# A nanobody against a dinitrogenase iron-molybdenum cofactor biosynthesis domain-containing protein

Bacterial target: MSNVNNFSAMCINCYEEDDVFTIGIGDDSHDPKNFIIIGRFDEDELPVNECIGFQSESTEYELTDAIRSVQLTEDKLVIVLHEDAVKMIGIREYHVVIPAAKDSKSLGKCLREVFEGSDVPLQLS

Starting nanobody, numbered sequentially: QLQLVESGGGLVQAGGSMRLSCAASRNSRPYIMGWHRQAPGKQRELVAKIVGFFTNIADSVKGRFTISRDNTKNTVYLQMNSLKVEDTAVYYCAAGTPRSPKLYWGQGTQVTVSS

This is the structural model for those sequences.
């Protein structure tokens, strides 16, 4: 039985700080009930997939190599997690509605940067 | 290794205020920083944390406690107002660094609220 978390992206932000590139998406800008953080912090000796981290309202700490696939359309972002992450947090998929007022193209550019060089399927349309 | 230096704490009367501070002592900046507390006989619980630019605040302290961050000092603050006896606990600073499969914890500081 899969578990799907659905929420609306009331806040989307991409930034880089101390060599960590971060995408934050939440249903509120300050105290979100649901949120996703995708981070990238490269190290020379690690495979790219292990440099990509996932956090949410359901994680206690950052999970690396946890994302199985990412799909972005104009109005929706879908993130599917690997089975190991599903076992840890009980959520298989995050379905995020992107309101028309939000810039989904800018989010797409951020996703391309985070997943550059990875073998995670990234579908942007 | 990440080391956390906590300051603040102590005895305060109900209705009073107190500020806790926690500085991370390493070059790598943690991007999860926050506070948990443990009262006698109870499990440790989240009080407030900052993850990226998001803030999470426990319902039991919402409206009374505020968390903030000074990135230039790599420090997180917990401002506690309108303190109640039930806020009495050991308060622990917690921080997470990129790709770490765990949180780092401070030694804890006692906050005692007297009636």
């Amino acid at each position: 039985m899969s578990n799907v978390n659905n929420f609306s992206a009331m806040c989307i932000n991409c930034y880089e700080e101390d060599d960590v590139f971060t995408i934050g998406i939440g249903d509120d800008s300050h105290d979100p009930k649901n949120f996703i953080i995708i981070g990238r912090f490269d190290e020379d000796e690690l495979p790219v997939n292990e440099c990509i981290g996932f956090q949410s309202e359901s994680t206690e700490y950052e999970l690396t190599d946890a994302i199985r696939s990412v799909q972005l359309t104009e109005d929706k972002l879908v993130i599917v997690l690997h089975e190991d992450a599903v076992k840890m947090i009980g959520i298989r998929e995050y379905h995020v509605v992107i309101p028309a007022a939000k810039d989904s193209k800018s989010l797409g550019k951020c996703l391309r940067e985070v997943f550059e060089g990875s073998d995670v399927p990234l579908q942007l349309s | 290794q990440l080391q956390l230096v906590e300051s603040g704490g102590g005895l305060v009367q109900a209705g009073g205020s107190m500020r806790l501070s926690c500085a991370a002592s390493r070059n790598s900046r943690p991007y999860i920083m926050g506070w948990h507390r443990q009262a006698p006989g109870k499990q440790r619980e989240l009080v407030a944390k900052i993850v990226g630019f998001f803030t999470n605040i426990a319902d039991s302290v919402k409206g009374r406690f505020t968390i903030s961050r000074d990135n230039t000092k790599n420090t997180v603050y917990l401002q506690m107002n309108s303190l109640k006896v039930e806020d009495t606990a050991v308060y622990y600073c917690a921080a997470g660094t990129p790709r770490s499969p765990k949180l780092y914890w401070g030694q804890g500081t006692q906050v005692t609220v007297s009636s």

Every structure and outcome here is a computer prediction, with nothing measured in a laboratory.

## The CDR2 and CDR3 loops

Q: Where does a nanobody with F to L at position 53 and R to F at position 99 land relative to the starting design?

A: Below it in predicted binding, so the start remains the incumbent. Binder F53 lies against target C11, N13, Y15 and G24, while binder R99 forms a salt bridge with target E43. The mutant cannot be placed reliably, and neither substitution can be blamed alone.

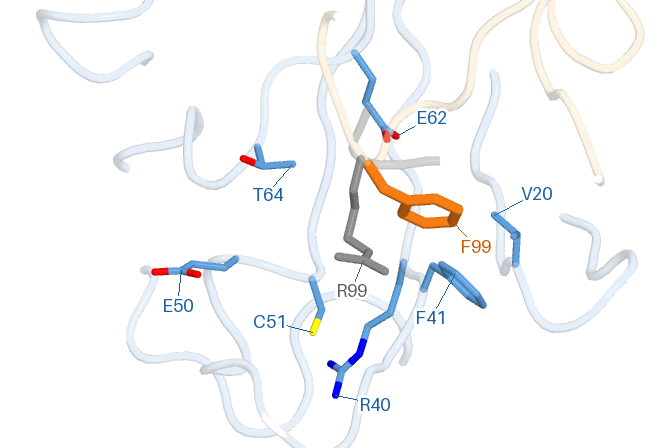
R to F at position 99, overlaid on the earlier pose near target F41, C51 and T64, with the old side chain gray, the new orange and the target blue. Only one of the repeated predictions is pictured each time, with dashes for its possible hydrogen bonds; the text counts only contacts that most of the models share.

Q: Does N to L at position 56 reduce binding?

A: No, predicted binding rises greatly, and this mutant becomes the incumbent. Asparagine hydrogen-bonds to the backbone of target P32, whereas leucine nestles against target P32 and F35. Covering those nonpolar rings is probably worth more than a hydrogen bond that water can also supply.

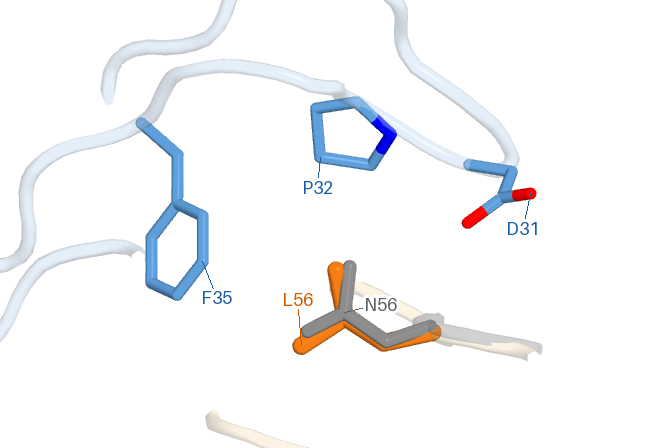
N to L at position 56, beside target D31, P32 and F35.

Q: How would F to R at position 54 and P to V at position 98 change the interaction?

A: They are predicted to weaken it severely. Binder F54 occupies a largely nonpolar patch including target I25, P32, F35 and I37, and binder P98 meets target V20 and F41. The mutant has no dependable pose. Burying arginine's charge would plausibly be costly, though valine may contribute.

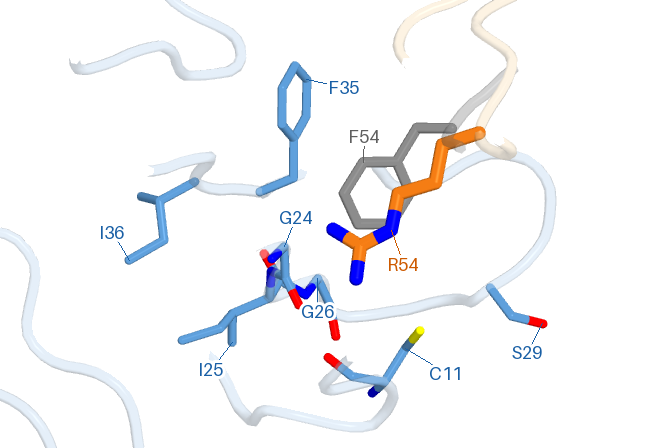
F to R at position 54, overlaid on the earlier pose near target I25, G26 and F35.

## Around target D18, F41 and E62

Q: How does the mutant with R to K at position 29 and R to L at position 99 compare with the incumbent?

A: It is predicted to bind better, and both substitutions carry forward. Binder K29 stays against target D18, with the salt bridge moving to target D19. Binder L99 gives up arginine's bonds to target E43 and the F41 backbone, but still touches F41, C51 and T64 and keeps its backbone hydrogen bond to E62. Nonpolar bulk seems sufficient there, although either substitution could explain the gain.

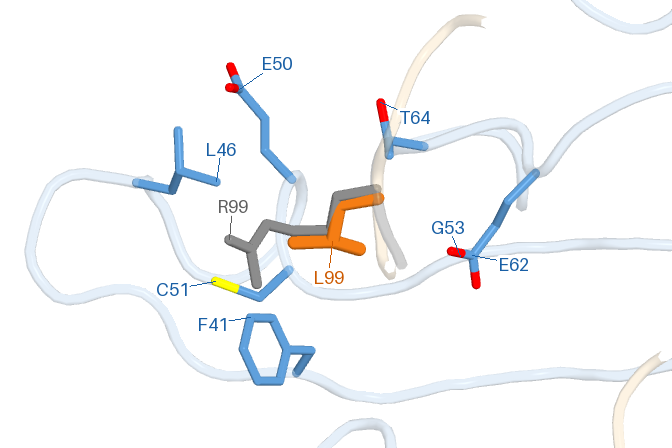
R to L at position 99, beside target F41, C51 and T64.

Q: Does G to Q at position 96 reduce binding?

A: Yes, predicted binding drops sharply. Glycine has no consistent partner, while glutamine reaches target E62 and hydrogen-bonds to its backbone. Meanwhile binder I32 loses target Y61. These contacts hardly explain so large a drop; perhaps the loop needs glycine's small size or flexibility.

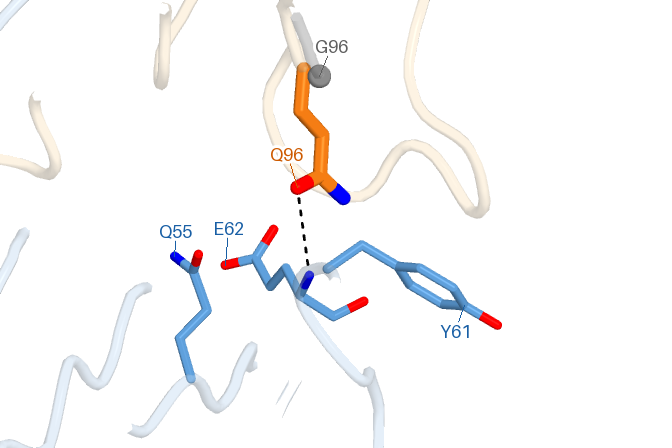
G to Q at position 96, near target Q55, Y61 and E62.

## Binder F54 and the CDR3 flank

Q: What would F to V at position 54 and S to G at position 100 do to the interaction?

A: They would greatly weaken it, by prediction. The nanobody docks differently, with V54 meeting target V20 and F41 instead of the patch around F35. Binder position 100, which had grazed target Y61 and E62, now grazes N13 and S29. The large ring may help fix the binding orientation.

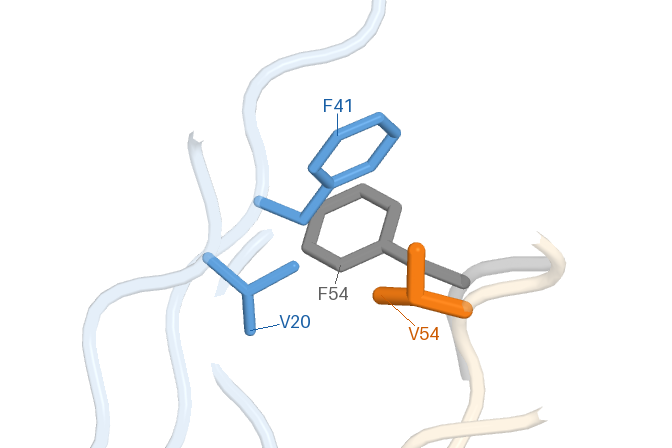
F to V at position 54 near target V20 and F41, with the old binder overlaid on the new pose.

Q: Where does K to Y at position 102 leave the design?

A: Far below the incumbent in predicted binding. Binder K102 only brushes target Y61, and the mutant's placement is uncertain, so the contacts offer no explanation.

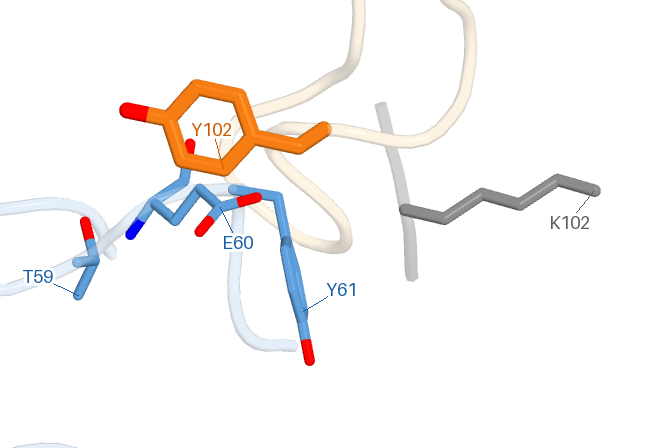
K to Y at position 102, overlaid on the earlier pose near target T59, E60 and Y61.

## CDR1 and CDR3 around target V20

Q: Do K to P at position 29 and P to Y at position 98 reduce binding?

A: Yes, modelled binding falls. Binder P29 still touches target D18 but has no charge to pair with D19. Binder Y98 keeps proline's partners, target V20 and F41, while binder Y31 loses target V20 and its hydrogen bond to T22. Both the missing charge and crowding by the new ring could matter.

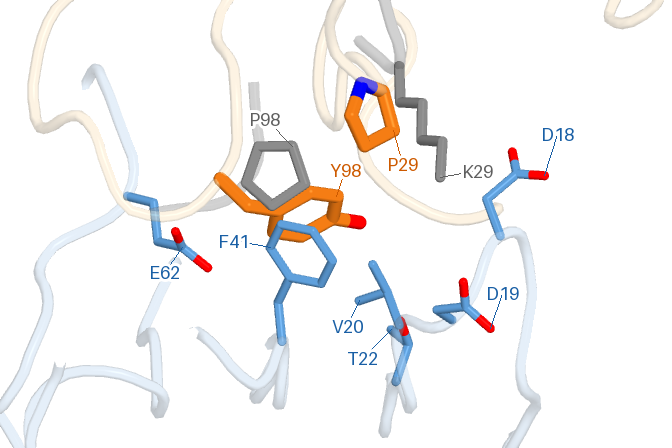
P to Y at position 98 and K to P at position 29, near target D18, D19, V20 and F41.

Q: How would Y to V at position 31 and G to N at position 96 change the interaction?

A: A large weakening is predicted. Binder Y31 rests on target V20 and E62 and hydrogen-bonds to T22; valine lacks the hydroxyl and scarcely reaches the surface. Binder N96 gains target Y61 and a hydrogen bond to the E62 backbone. As with glutamine, new contacts at position 96 accompany a poorer design, though here the causes are entangled.

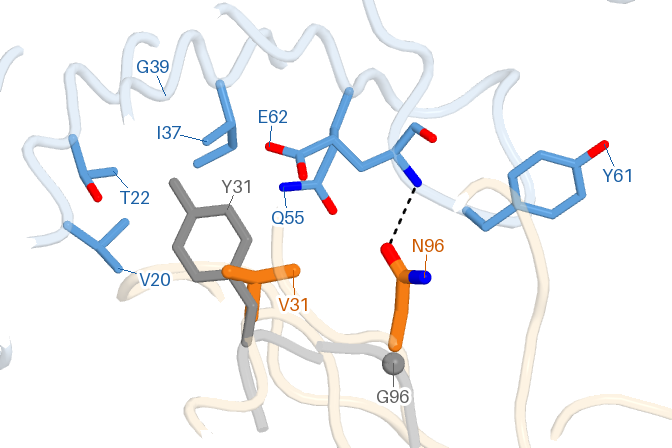
Y to V at position 31 and G to N at position 96, near target V20, T22, Y61 and E62.

## The patches around target F35 and F41

Q: Where does the mutant with F to V at position 54 and T to S at position 97 land?

A: Far beneath the incumbent in computed binding. The pose changes again, putting binder V54 against target V20 and F41, while binder position 97 trades a glancing contact with target E62 for one with I37. Both reoriented mutants share V54, which implicates the lost phenylalanine without isolating it.

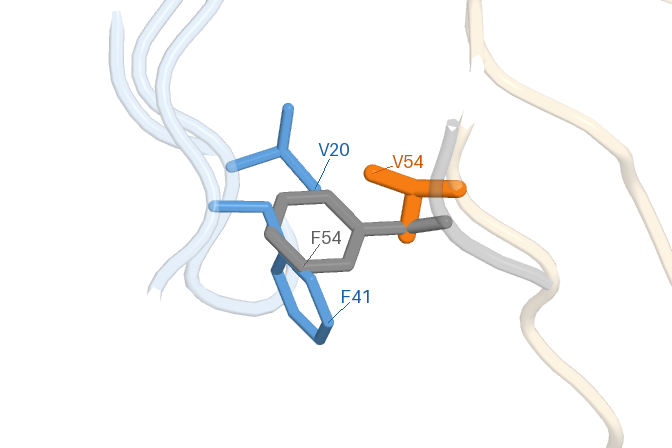
F to V at position 54 beside target V20 and F41, with the old binder superimposed on the new pose.

Q: Do L to G at position 99 and S to E at position 100 reduce binding?

A: Yes, they are predicted to. Binder G99 keeps the backbone hydrogen bond to target E62 but has no side chain to cover F41, C51 and T64. Binder E100 only skims target E62. Lost packing and repulsion between like charges are both plausible causes.

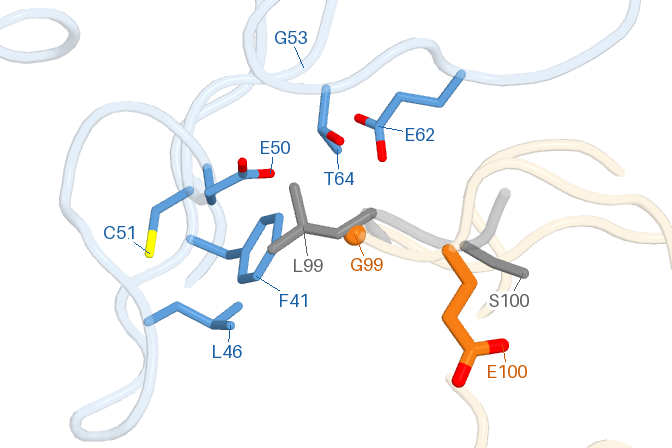
L to G at position 99 and S to E at position 100, near target F41, C51, E62 and T64.

Q: How would G to A at position 52 and T to Y at position 55 affect the interaction?

A: They are expected to strengthen it, and this mutant becomes the incumbent. Alanine's methyl group settles on target I37. Tyrosine preserves the backbone-to-backbone hydrogen bond with target H30 and also leans against that residue. Nearby, binder F54 gains target C11 and S29 but loses G24, and binder V51 loses target I37. A snugger overall fit may explain the shared gain.

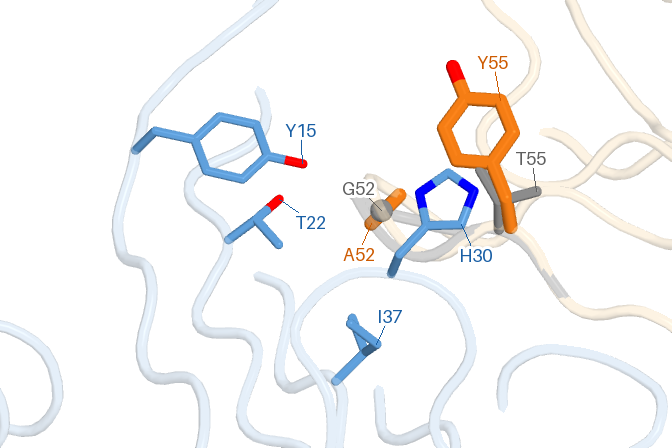
T to Y at position 55 and G to A at position 52, near target Y15, H30 and I37.

## CDR3 along target V20, F41 and Y61

Q: Where do P to I at position 98 and L to K at position 103 put the design?

A: Far below the incumbent in predicted binding. Binder P98 sits against target V20 and F41, and binder L103 against target E60 and Y61. Lysine might seem suited to a neighbouring glutamate, but no trustworthy pose emerges to show such a pairing or explain the loss.

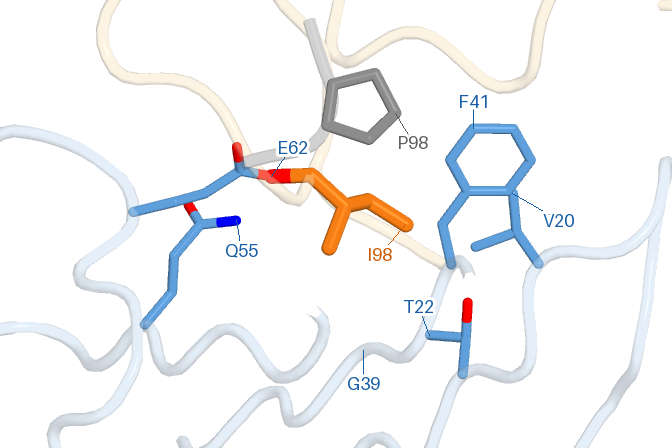
P to I at position 98, near target V20, F41 and E62.

Q: Do L to Y at position 56 and L to M at position 99 reduce binding?

A: Yes, predicted binding falls steeply. Binder Y56 keeps target F35 and reaches E57 but loses D31 and P32, while binder I57 loses its backbone hydrogen bond to target D31. Binder M99 spreads farther than leucine, adding target G39, R40, I52 and G53. Disturbing CDR2 may outweigh that broader contact, though methionine could itself be unfavorable.

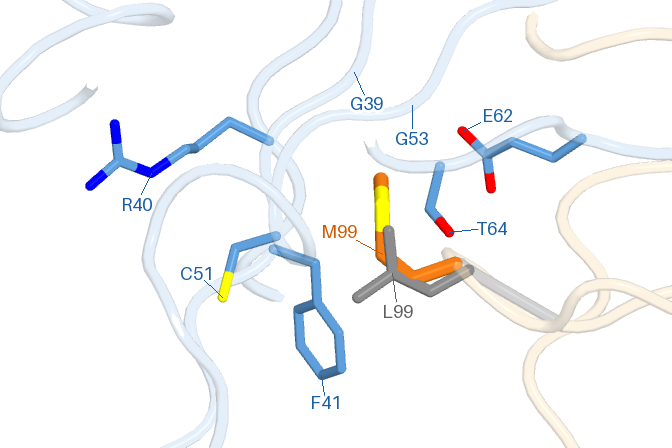
L to M at position 99, among target G39, R40, F41, C51 and T64.

Q: How would P to L at position 98 alone change the interaction?

A: It is predicted to weaken it. Leucine retains target V20 and F41, yet binder K29 loses packing against target D18, and binder K49 loses a hydrogen bond to the backbone of target T59. Proline's compact, rigid ring may help seat the wider interface.

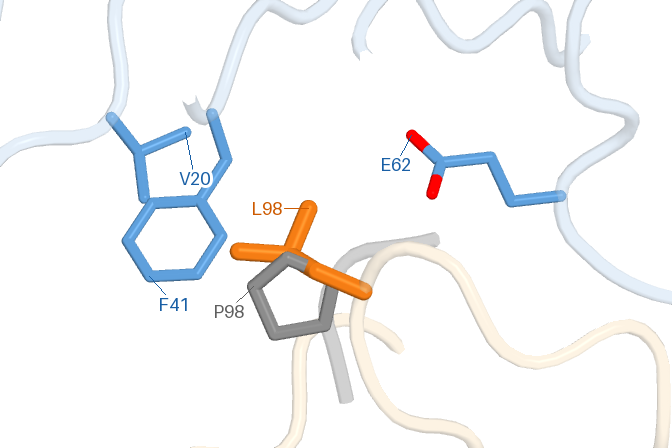
P to L at position 98, beside target V20, F41 and E62.

Q: Where does the mutant with P to R at position 98 land?

A: Below the incumbent in modelled binding. Arginine gains a salt bridge with target E62 and a hydrogen bond to the G39 backbone but leaves F41, and binder Y31 loses target V20 and T22. The new polar bonds apparently do not repay the disturbed fit.

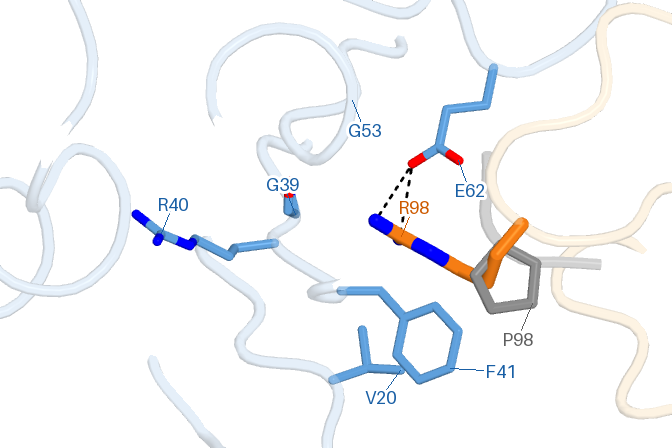
P to R at position 98, near target V20, G39, F41 and E62.

## The whole interface

The best design, predicted to bind far better than the start, carries the new residues K29, A52, Y55, L56 and L99.

Final nanobody: QLQLVESGGGLVQAGGSMRLSCAASRNSKPYIMGWHRQAPGKQRELVAKIVAFFYLIADSVKGRFTISRDNTKNTVYLQMNSLKVEDTAVYYCAAGTPLSPKLYWGQGTQVTVSS

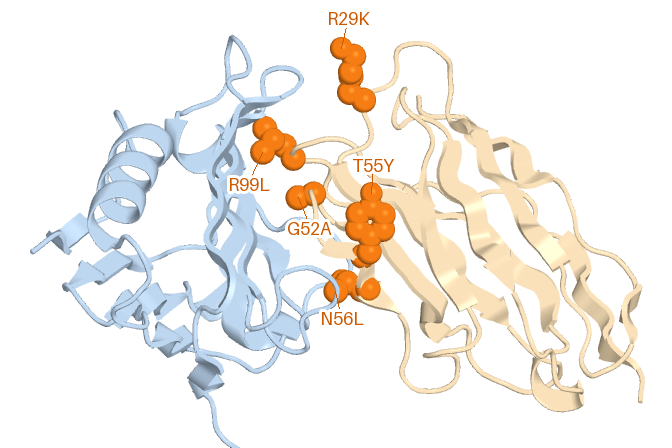
The final complex, with the target pale blue, the binder pale orange and side chains that differ from the start as orange spheres.

The predictions favor a nonpolar, aromatic CDR2: binder F53 against target Y15, F54 in the patch around target F35 and I37, and leucine at position 56 over target P32 and F35, the only gain traced to a single substitution. Binder A52 and Y55 help as a pair.

Elsewhere they favor a positive charge at binder position 29 near target D18 and D19, tyrosine at 31 reaching target T22, glycine at 96, proline at 98, and leucine at 99 against target F41, C51 and T64. Binder K102 is worth keeping despite its slight contact, and probably L103 too.

They argue against shrinking or charging binder F54, adding an amide side chain at 96, replacing P98 or stripping the side chain from 99, although the evidence at 54 and 99 comes from paired substitutions. Extra contacts alone do not ensure better predicted binding to this target.